# What does a nanobody need to hold phage glutaredoxin GrxC?

A loop of this target carries an exposed tryptophan, a broad, flat aromatic surface beside a strongly acidic helix. The target is GrxC, a glutaredoxin from an uncultured Caudovirales phage; glutaredoxins are small proteins that use thiol chemistry to reduce disulfide bonds. The binder is a nanobody, a single antibody domain that reaches its target mainly through three loops, CDR1 to CDR3.

Everything here is computed, not measured: a structure prediction model supplies the poses, and its interface score, not a laboratory test, decides each outcome. Whether any of these designs really binds is unknown.

Target sequence: MKAVVWSKNQCPFCDQAKNLLKLKGIEYEERNVSTNWTKEQLMEAVPTARTVPQIFIDDKLIGGFQELKKYFEKV

Starting nanobody: EVQLQASGGGLVQAGGSLRLSCAASRSLRNIRYSGWYRQAPGKQRELVASINSKDIIKYPDSVKGRFAISRDNAENTVYLQMNSLKPEDTAVYYCNTLVGRVGGFWGQGTQVTVSS

Predicted starting complex, target first:
Amino acid sequence: MKAVVWSKNQCPFCDQAKNLLKLKGIEYEERNVSTNWTKEQLMEAVPTARTVPQIFIDDKLIGGFQELKKYFEKV
Amino acid sequence: EVQLQASGGGLVQAGGSLRLSCAASRSLRNIRYSGWYRQAPGKQRELVASINSKDIIKYPDSVKGRFAISRDNAENTVYLQMNSLKPEDTAVYYCNTLVGRVGGFWGQGTQVTVSS
Repeated sequence: MKAVVWSKNQCPFCDQAKNLLKLKGIEYEERNVSTNWTKEQLMEAVPTARTVPQIFIDDKLIGGFQELKKYFEKV
Repeated sequence: EVQLQASGGGLVQAGGSLRLSCAASRSLRNIRYSGWYRQAPGKQRELVASINSKDIIKYPDSVKGRFAISRDNAENTVYLQMNSLKPEDTAVYYCNTLVGRVGGFWGQGTQVTVSS
């Protein structure tokens, strides 16, 4: 399993999402729009995004942190 | 793994032109976005030109009318034509490409230096 996490600085839900992925042993690439990435790139990748985090697992959009929690509850 | 190679930078006199290229190491499918960014010392990285899958092109006012982005998807290459260069355009220029749902790649930068 591979994940991509769109995030920003000063984002508690972003931190929780990354911690949950680490806990589940899922490698992820972080794309932080406060540093080397931009909001424009996020909006192109996830046109429906209104907030961060935005999380992909195996090329599928999971959503934000709440959706990530529910994703692991089904397993 | 996809590698992006940015090239075409160099030293040029004010008023001159340069053409930057950003070549992918292999064929890319479903390109959603390509962008050129620049970063001068002590400044944040800023957008210089972008083109999306709908051919919508964006430029900041600082370069509009002077810079032109284009792409050749058959050659997996994105270009930035820079005309009427000013010393203020001096920066490291980076390219980025987004493909499919999760593909996202940055090139290493190419230095552009514009002398007065």

Numbering runs sequentially along each chain, so the nanobody's numbers are not a standard antibody scheme.

The tryptophan is the target's W37. Near it are the helix residues E40, Q41, E44 and A45, and a further patch made of V4, R31, F56 and D59. In the starting pose, the binder's Y33 and S50 face the helix, W106 packs against W37 and Q41, and V102 in CDR3 reaches the V4, F56 and D59 patch. Each variant below alters the best design so far, called the reference. Try to guess each outcome before reading on.

## The acidic helix and the loops that face it

What happens with the edit S to N at position 50, in CDR2?

Result: The edit is expected to hurt binding badly, so the starting design remains the reference. S50 hydrogen-bonds to the target's E40, whereas N50 has no steady contact with the target. Asparagine is also polar, so polarity alone does not rescue the position; its larger size may be the problem.

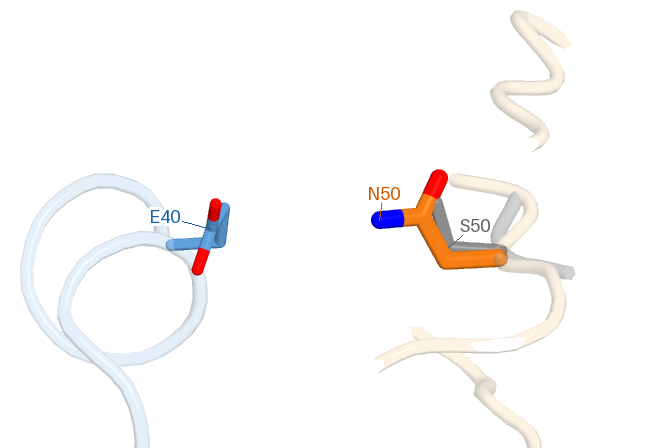
Close-up of S50N, with the old side chain in gray, the new one in orange and the target's E40 in blue. Here and below, any dashes link polar atoms that lie close in one sampled model; the text follows the consensus of the predictions, so the two can differ.

What if three edits come together: D to G at position 55 in CDR2, and R to A at 101 and G to A at 104 in CDR3?

Result: The variant is predicted to weaken binding, and the reference is unchanged. A104 now packs against the target's W37, which G104 only grazed, and the binder's N52 gains contact with E44. Against that, Y33 loses its packing on E40 and S50 loses its hydrogen bond there. A101 touches the target as lightly as R101 did, and position 55 makes no steady contact either way. The contacts do not show which edit is responsible.

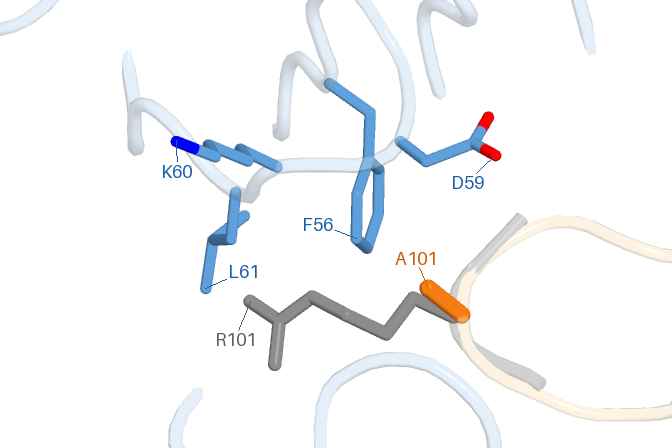
Close-up of R101A, with the target's F56, D59, K60 and L61.

How does the design respond to Y to V at position 33 in CDR1, with G to L at 103 and G to A at 104 in CDR3?

Result: This variant is predicted to strengthen binding and becomes the new reference. Y33 packed on the target's E40, Q41 and E44; V33 keeps only E44. Elsewhere, the binder's L47 now packs on E40, K58 forms a salt bridge with E44, and R45 pairs backbone to backbone with T35. A104 packs on W37, while L103 has no steady contact. Hydrogen bonds from Y37 to T38 and from S50 to E40 disappear, as does L98's packing on Q41. Perhaps the smaller valine leaves room for the new contacts, but the three edits cannot be separated.

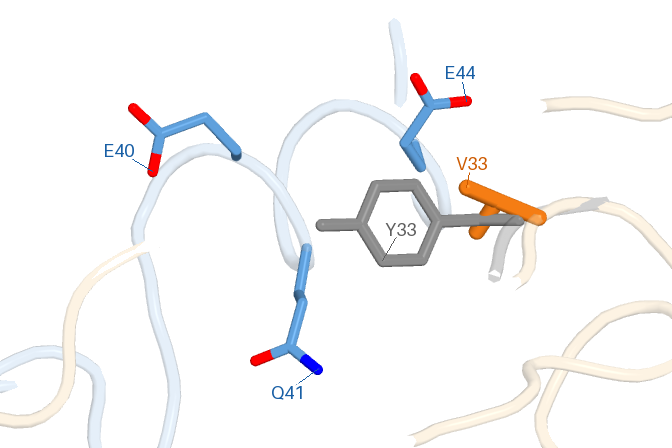
Close-up of Y33V, with the target's E40, Q41 and E44.

## Around W37 and the CDR1 arginine

What does the single edit A to L at position 104, in CDR3, do?

Result: It is expected to hurt binding severely, and the reference keeps its alanine. A104 packs on the target's W37, but with L104 the model no longer settles on a trustworthy pose, so no new contacts can be read. Both side chains are nonpolar, which suggests that leucine's extra bulk is what the site resists.

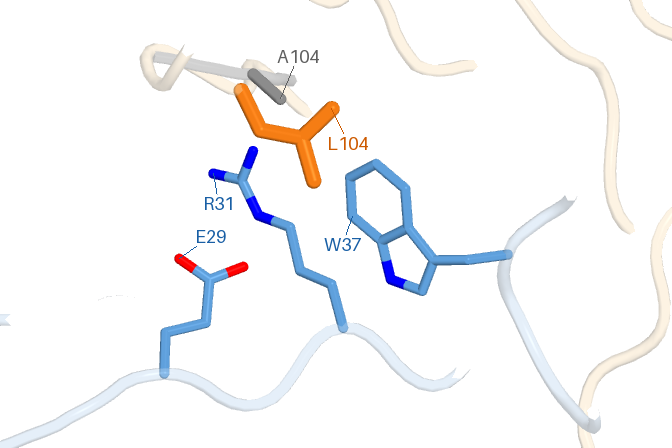
Close-up of A104L, with the target's E29, R31 and W37.

Next come R to E at position 32 in CDR1, and V to I at 102 and L to A at 103 in CDR3. What is the combined effect?

Result: Binding is predicted to weaken, and the edits are not kept. R32's side chain hydrogen-bonds to the backbone of the target's E44; E32 makes no steady contact. I102 retains V102's packing on F56 and D59 and its backbone hydrogen bond to R31, and position 103 is without steady contact before and after. A negative side chain beside an acidic helix is a plausible cause, though three edits changed together.

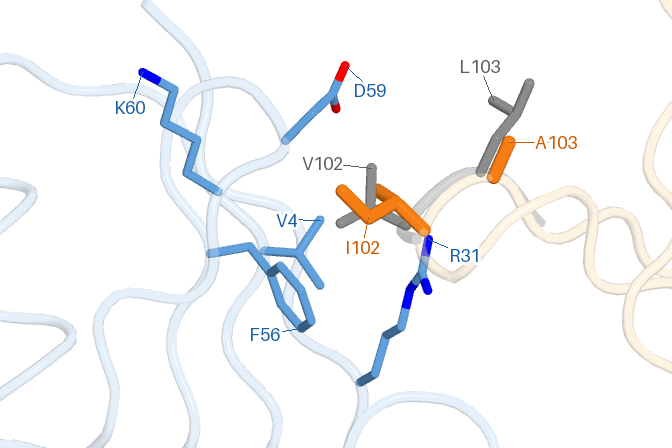
Close-up of V102I and L103A, with the target's V4, R31, F56, D59 and K60.

What if R becomes Q at position 32 and V becomes I at 33 in CDR1, while L becomes Y at 98 and L becomes N at 103 in CDR3?

Result: The variant is predicted to weaken binding greatly, leaving the reference in place. In the reference, R32 bonds to E44's backbone, V33 packs on E44, and L98 packs on E44 and A45. The variant's predicted placement is too uncertain to say what replaces them. Glutamine lacks arginine's charge, but that cannot be isolated from the other changes.

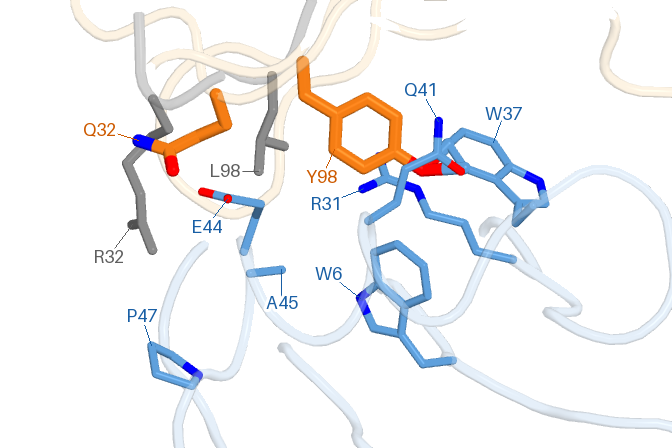
Close-up of L98Y and R32Q, with the target's W6, R31, W37, Q41, E44, A45 and P47.

## The CDR3 tip and the F56 and D59 patch

What is the effect of R to A at position 101, in CDR3, on its own?

Result: Binding is predicted to stay about the same, so the edit is not carried forward. R101 brushes lightly against the target's A45, F56, D59 and L61; A101 still grazes F56 and D59. The binder's L98 loses its packing on E44 and A45, while V102 gains V4. The arginine's contacts were slight, so it probably had little to lose.

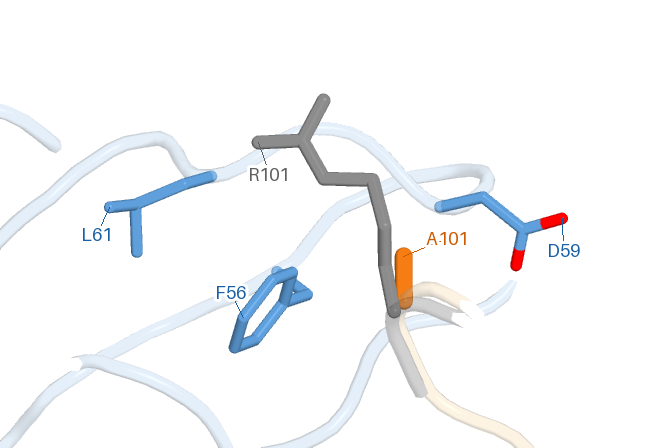
Close-up of R101A in the current reference, with the target's F56, D59 and L61.

Staying in CDR3, what do L to I at position 98, V to A at 102 and L to R at 103 do together?

Result: They are expected to hurt binding strongly, and the reference stands. L98 packs on the target's E44 and A45, and V102 packs on F56 and D59 while its backbone bonds to R31. With the edits, the model gives no dependable pose to compare. Alanine offers less nonpolar surface than valine, a possible contributor among three.

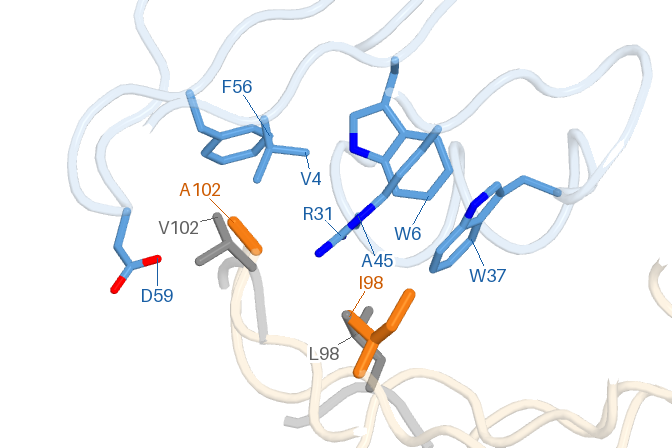
Close-up of V102A and L98I, with the target's V4, W6, R31, W37, A45, F56 and D59.

What about V to K at position 33 in CDR1, with L to A at 103 and A to N at 104 in CDR3?

Result: This variant is predicted to weaken binding sharply, and the reference is retained. That happens even though K33 forms salt bridges with the target's E40 and E44, and N104 still packs on W37. R32 loses its hydrogen bond to E44's backbone, K58 loses its salt bridge with E44, and L98 no longer packs on A45. The two lysines, both positive, may compete for the same glutamate.

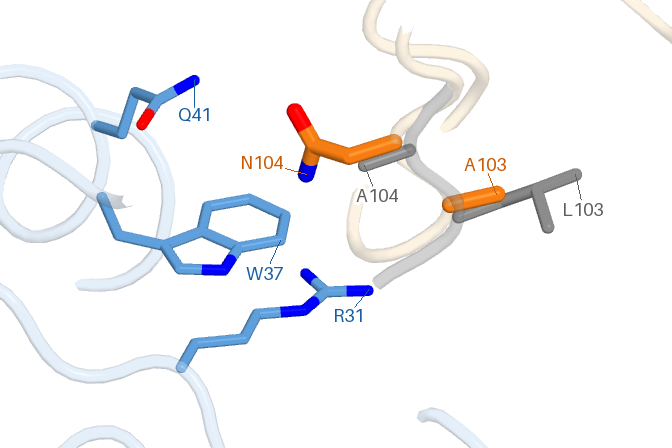
Close-up of A104N and L103A, with the target's R31, W37 and Q41.

How does the reference take V to R at position 33 in CDR1, with R to M at 101 and V to W at 102 in CDR3?

Result: A large loss of binding is predicted, and none of the edits is adopted. V33's packing on E44 and V102's contacts with R31, F56 and D59 cannot be traced into the variant, whose pose is unreliable. Tryptophan is far larger than valine and may not fit at 102, but the other two edits could matter as well.

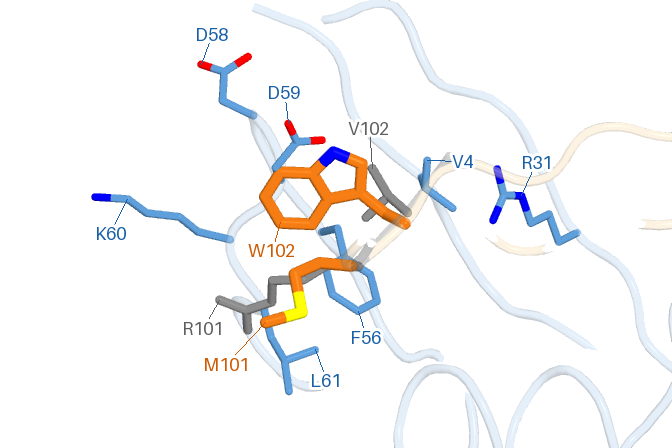
Close-up of V102W and R101M, with the variant laid onto the earlier design's pose and the target's V4, R31, F56, D58, D59, K60 and L61.

Four CDR3 edits now arrive at once: N to W at position 96, R to L at 101, V to S at 102 and A to L at 104. What follows?

Result: The variant is expected to hurt binding badly, so the reference does not move. N96 hydrogen-bonds to the target's Q41, V102 holds the F56 and D59 patch, and A104 packs on W37; the model cannot confidently place their replacements. A to L at 104 was already predicted to be very damaging alone, so it may account for much of this.

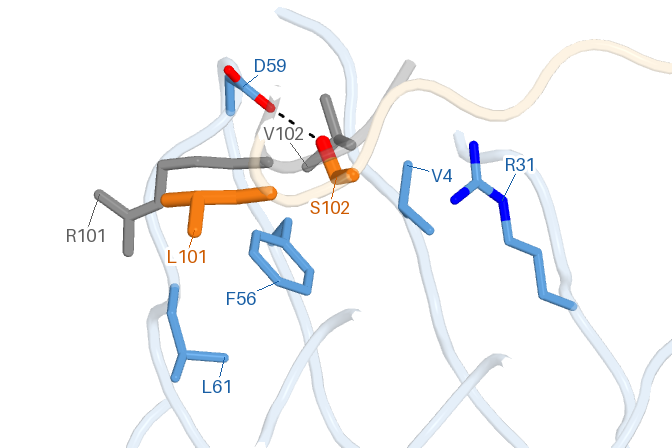
Close-up of V102S and R101L, with the target's V4, R31, F56, D59 and L61.

What do D to G at position 55 and I to L at 57 in CDR2 do, alongside V to A at 99 and R to A at 101 in CDR3?

Result: Together they are predicted to strengthen binding, and the variant becomes the reference. A101 now packs on the target's D59, V102 adds V4, and R32 also bonds to A45's backbone. L98 trades E44 and A45 for Q41. Positions 55, 57 and 99 make no steady contact before or after. Since R101A alone made little predicted difference, the gain seems to need at least one of the other edits; the contacts do not say which.

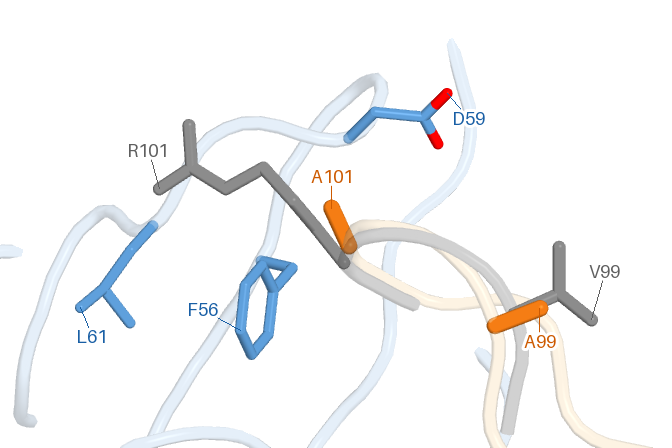
Close-up of R101A and V99A, with the target's F56, D59 and L61.

## CDR1 and the CDR3 tip together

What does L to I at position 28, in CDR1, do by itself?

Result: It is predicted to strengthen binding, and I28 joins the reference. Neither side chain makes steady contact with the target, and no other contact changes. The contacts therefore leave this gain unexplained.

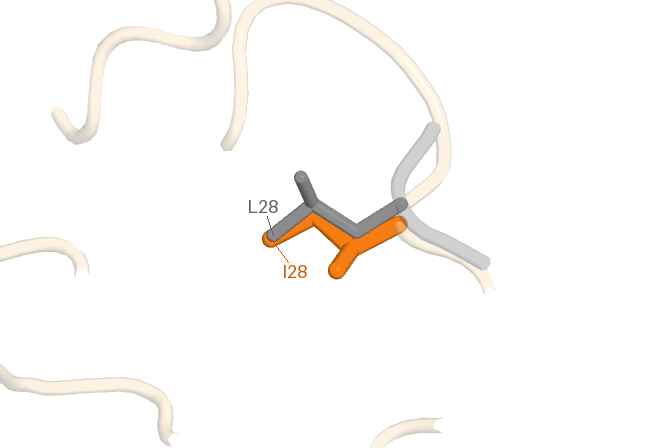
Close-up of L28I, where no target residue is close enough to be drawn.

What if I becomes L at position 28 and V becomes Y at 33 in CDR1, with A to R at 101 and L to P at 103 in CDR3?

Result: Binding is predicted to weaken greatly, and the reference is kept. V33's packing on the target's E44 and A101's packing on D59 have no readable counterpart, because the pose is not dependable. Three of the edits restore residues from the starting design. Bulk at 33 and 101 may be unwelcome in this context, but the combination hides each share.

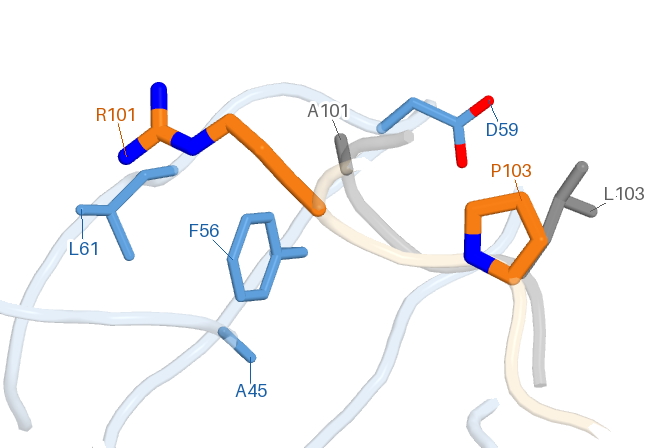
Close-up of A101R and L103P, with the target's A45, F56, D59 and L61.

Now try R to F at position 29 and V to W at 33 in CDR1, plus G to S at 100 and A to R at 101 in CDR3. Does the interface accept them?

Result: The variant is expected to hurt binding severely, and all four edits are dropped. Positions 29 and 100 have no steady contact in the reference, while V33 meets E44 and A101 meets D59. No firm pose emerges to show what becomes of those two. Tryptophan's size at 33 is one suspect, not a proven one.

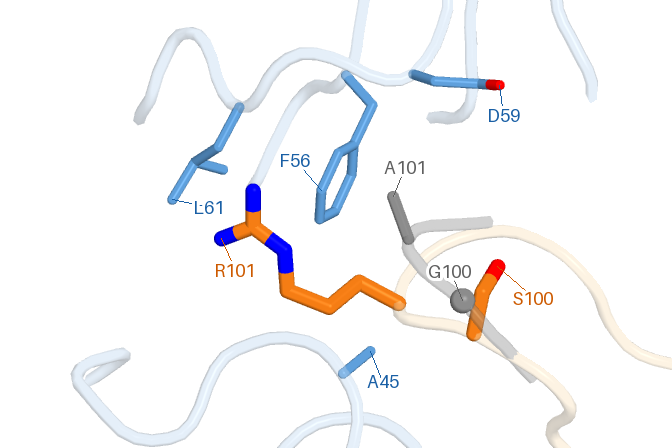
Close-up of A101R and G100S, with the target's A45, F56, D59 and L61.

## CDR2 opposite E44

What does K to R at position 58, in CDR2, change?

Result: Predicted binding is essentially unchanged, so K58 stays. K58 forms a salt bridge with the target's E44; R58 only skims E40 and E44. Both side chains are positive, and keeping that charge near the acidic helix may be why the swap is tolerated.

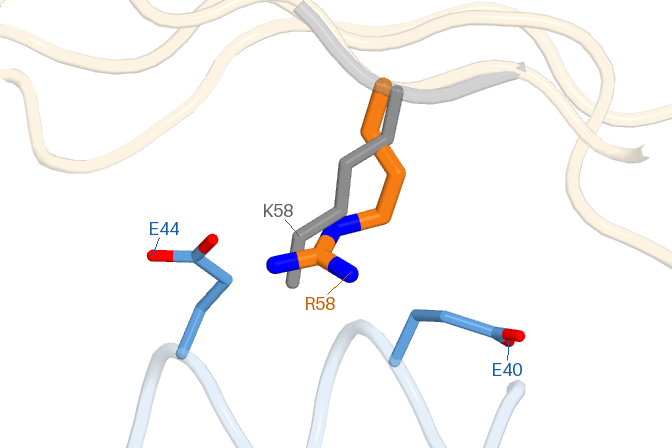
Close-up of K58R, with the target's E40 and E44.

And K to V at position 58 in CDR2, with A to T at 101 and V to S at 102 in CDR3?

Result: The trio is predicted to weaken binding strongly, and the reference holds. V58 makes no steady contact, so the salt bridge with E44 is gone. T101 packs on F56 as well as D59. S102 keeps the backbone bond to R31 and the packing on F56, and gains a hydrogen bond to D59, but loses V4. Losing the positive charge at 58 may contribute, though the edits are not separated.

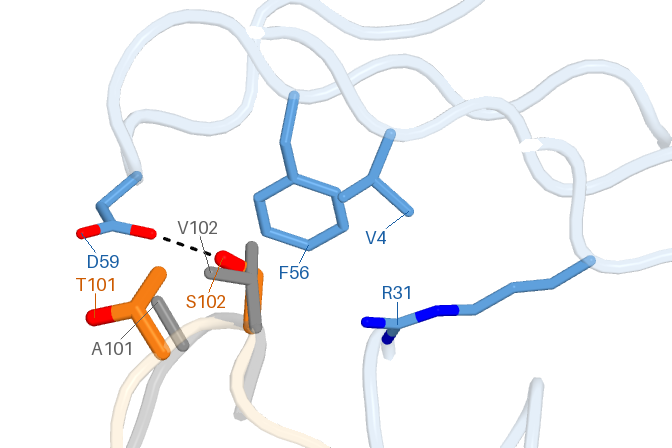
Close-up of V102S and A101T, with the target's V4, R31, F56 and D59.

## The final design

The best design overall is the reference that gained I28. It differs from the start by L28I, Y33V, D55G, I57L, V99A, R101A, G103L and G104A, and its binding is predicted to be far stronger than the start's.

Final nanobody: EVQLQASGGGLVQAGGSLRLSCAASRSIRNIRVSGWYRQAPGKQRELVASINSKGILKYPDSVKGRFAISRDNAENTVYLQMNSLKPEDTAVYYCNTLAGAVLAFWGQGTQVTVSS

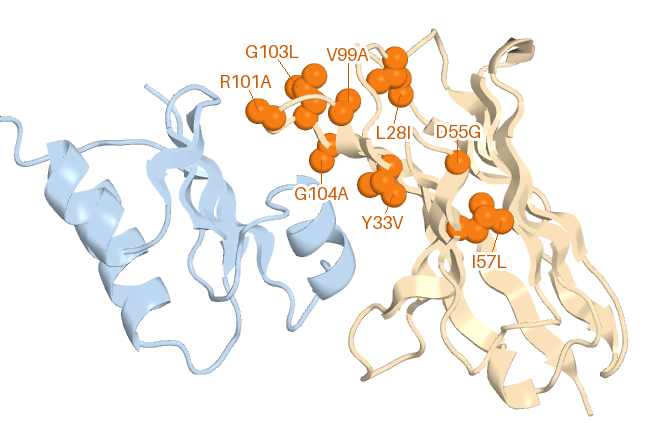
The whole final complex, with the target in pale blue, the binder in pale orange and the side chains that differ from the start as orange spheres.

## What this target wants from a binder

The predictions favor a small residue facing W37. Alanine at 104 packs there in the final design, beside W106, and leucine alone is predicted to be very harmful. Asparagine also failed, but in company.

Against the acidic helix, they favor positive charge at the edges: R32 bonding to the backbone of E44 and A45, and K58 near E44. Arginine can replace K58 with little predicted change. Charge is not welcome everywhere, since variants with lysine or arginine at 33 fared badly. Valine is the best residue seen at 33, although every test there included other edits. At position 50, serine is favored over asparagine, even though its bond to E40 is absent from the final contacts.

For the patch of V4, F56 and D59, valine at 102 is the safest choice: isoleucine, alanine, serine and tryptophan all appeared only in weaker variants, always with other changes. Alanine suits 101 in the final design, but its value depends on context. N96 and L98 both meet Q41 and are worth keeping, though their replacements were never tested alone.

Avoid adding bulk near W37, and do not judge an edit by its new contacts alone: K33 gained salt bridges in a variant predicted to be much weaker, while I28 helped without touching the target.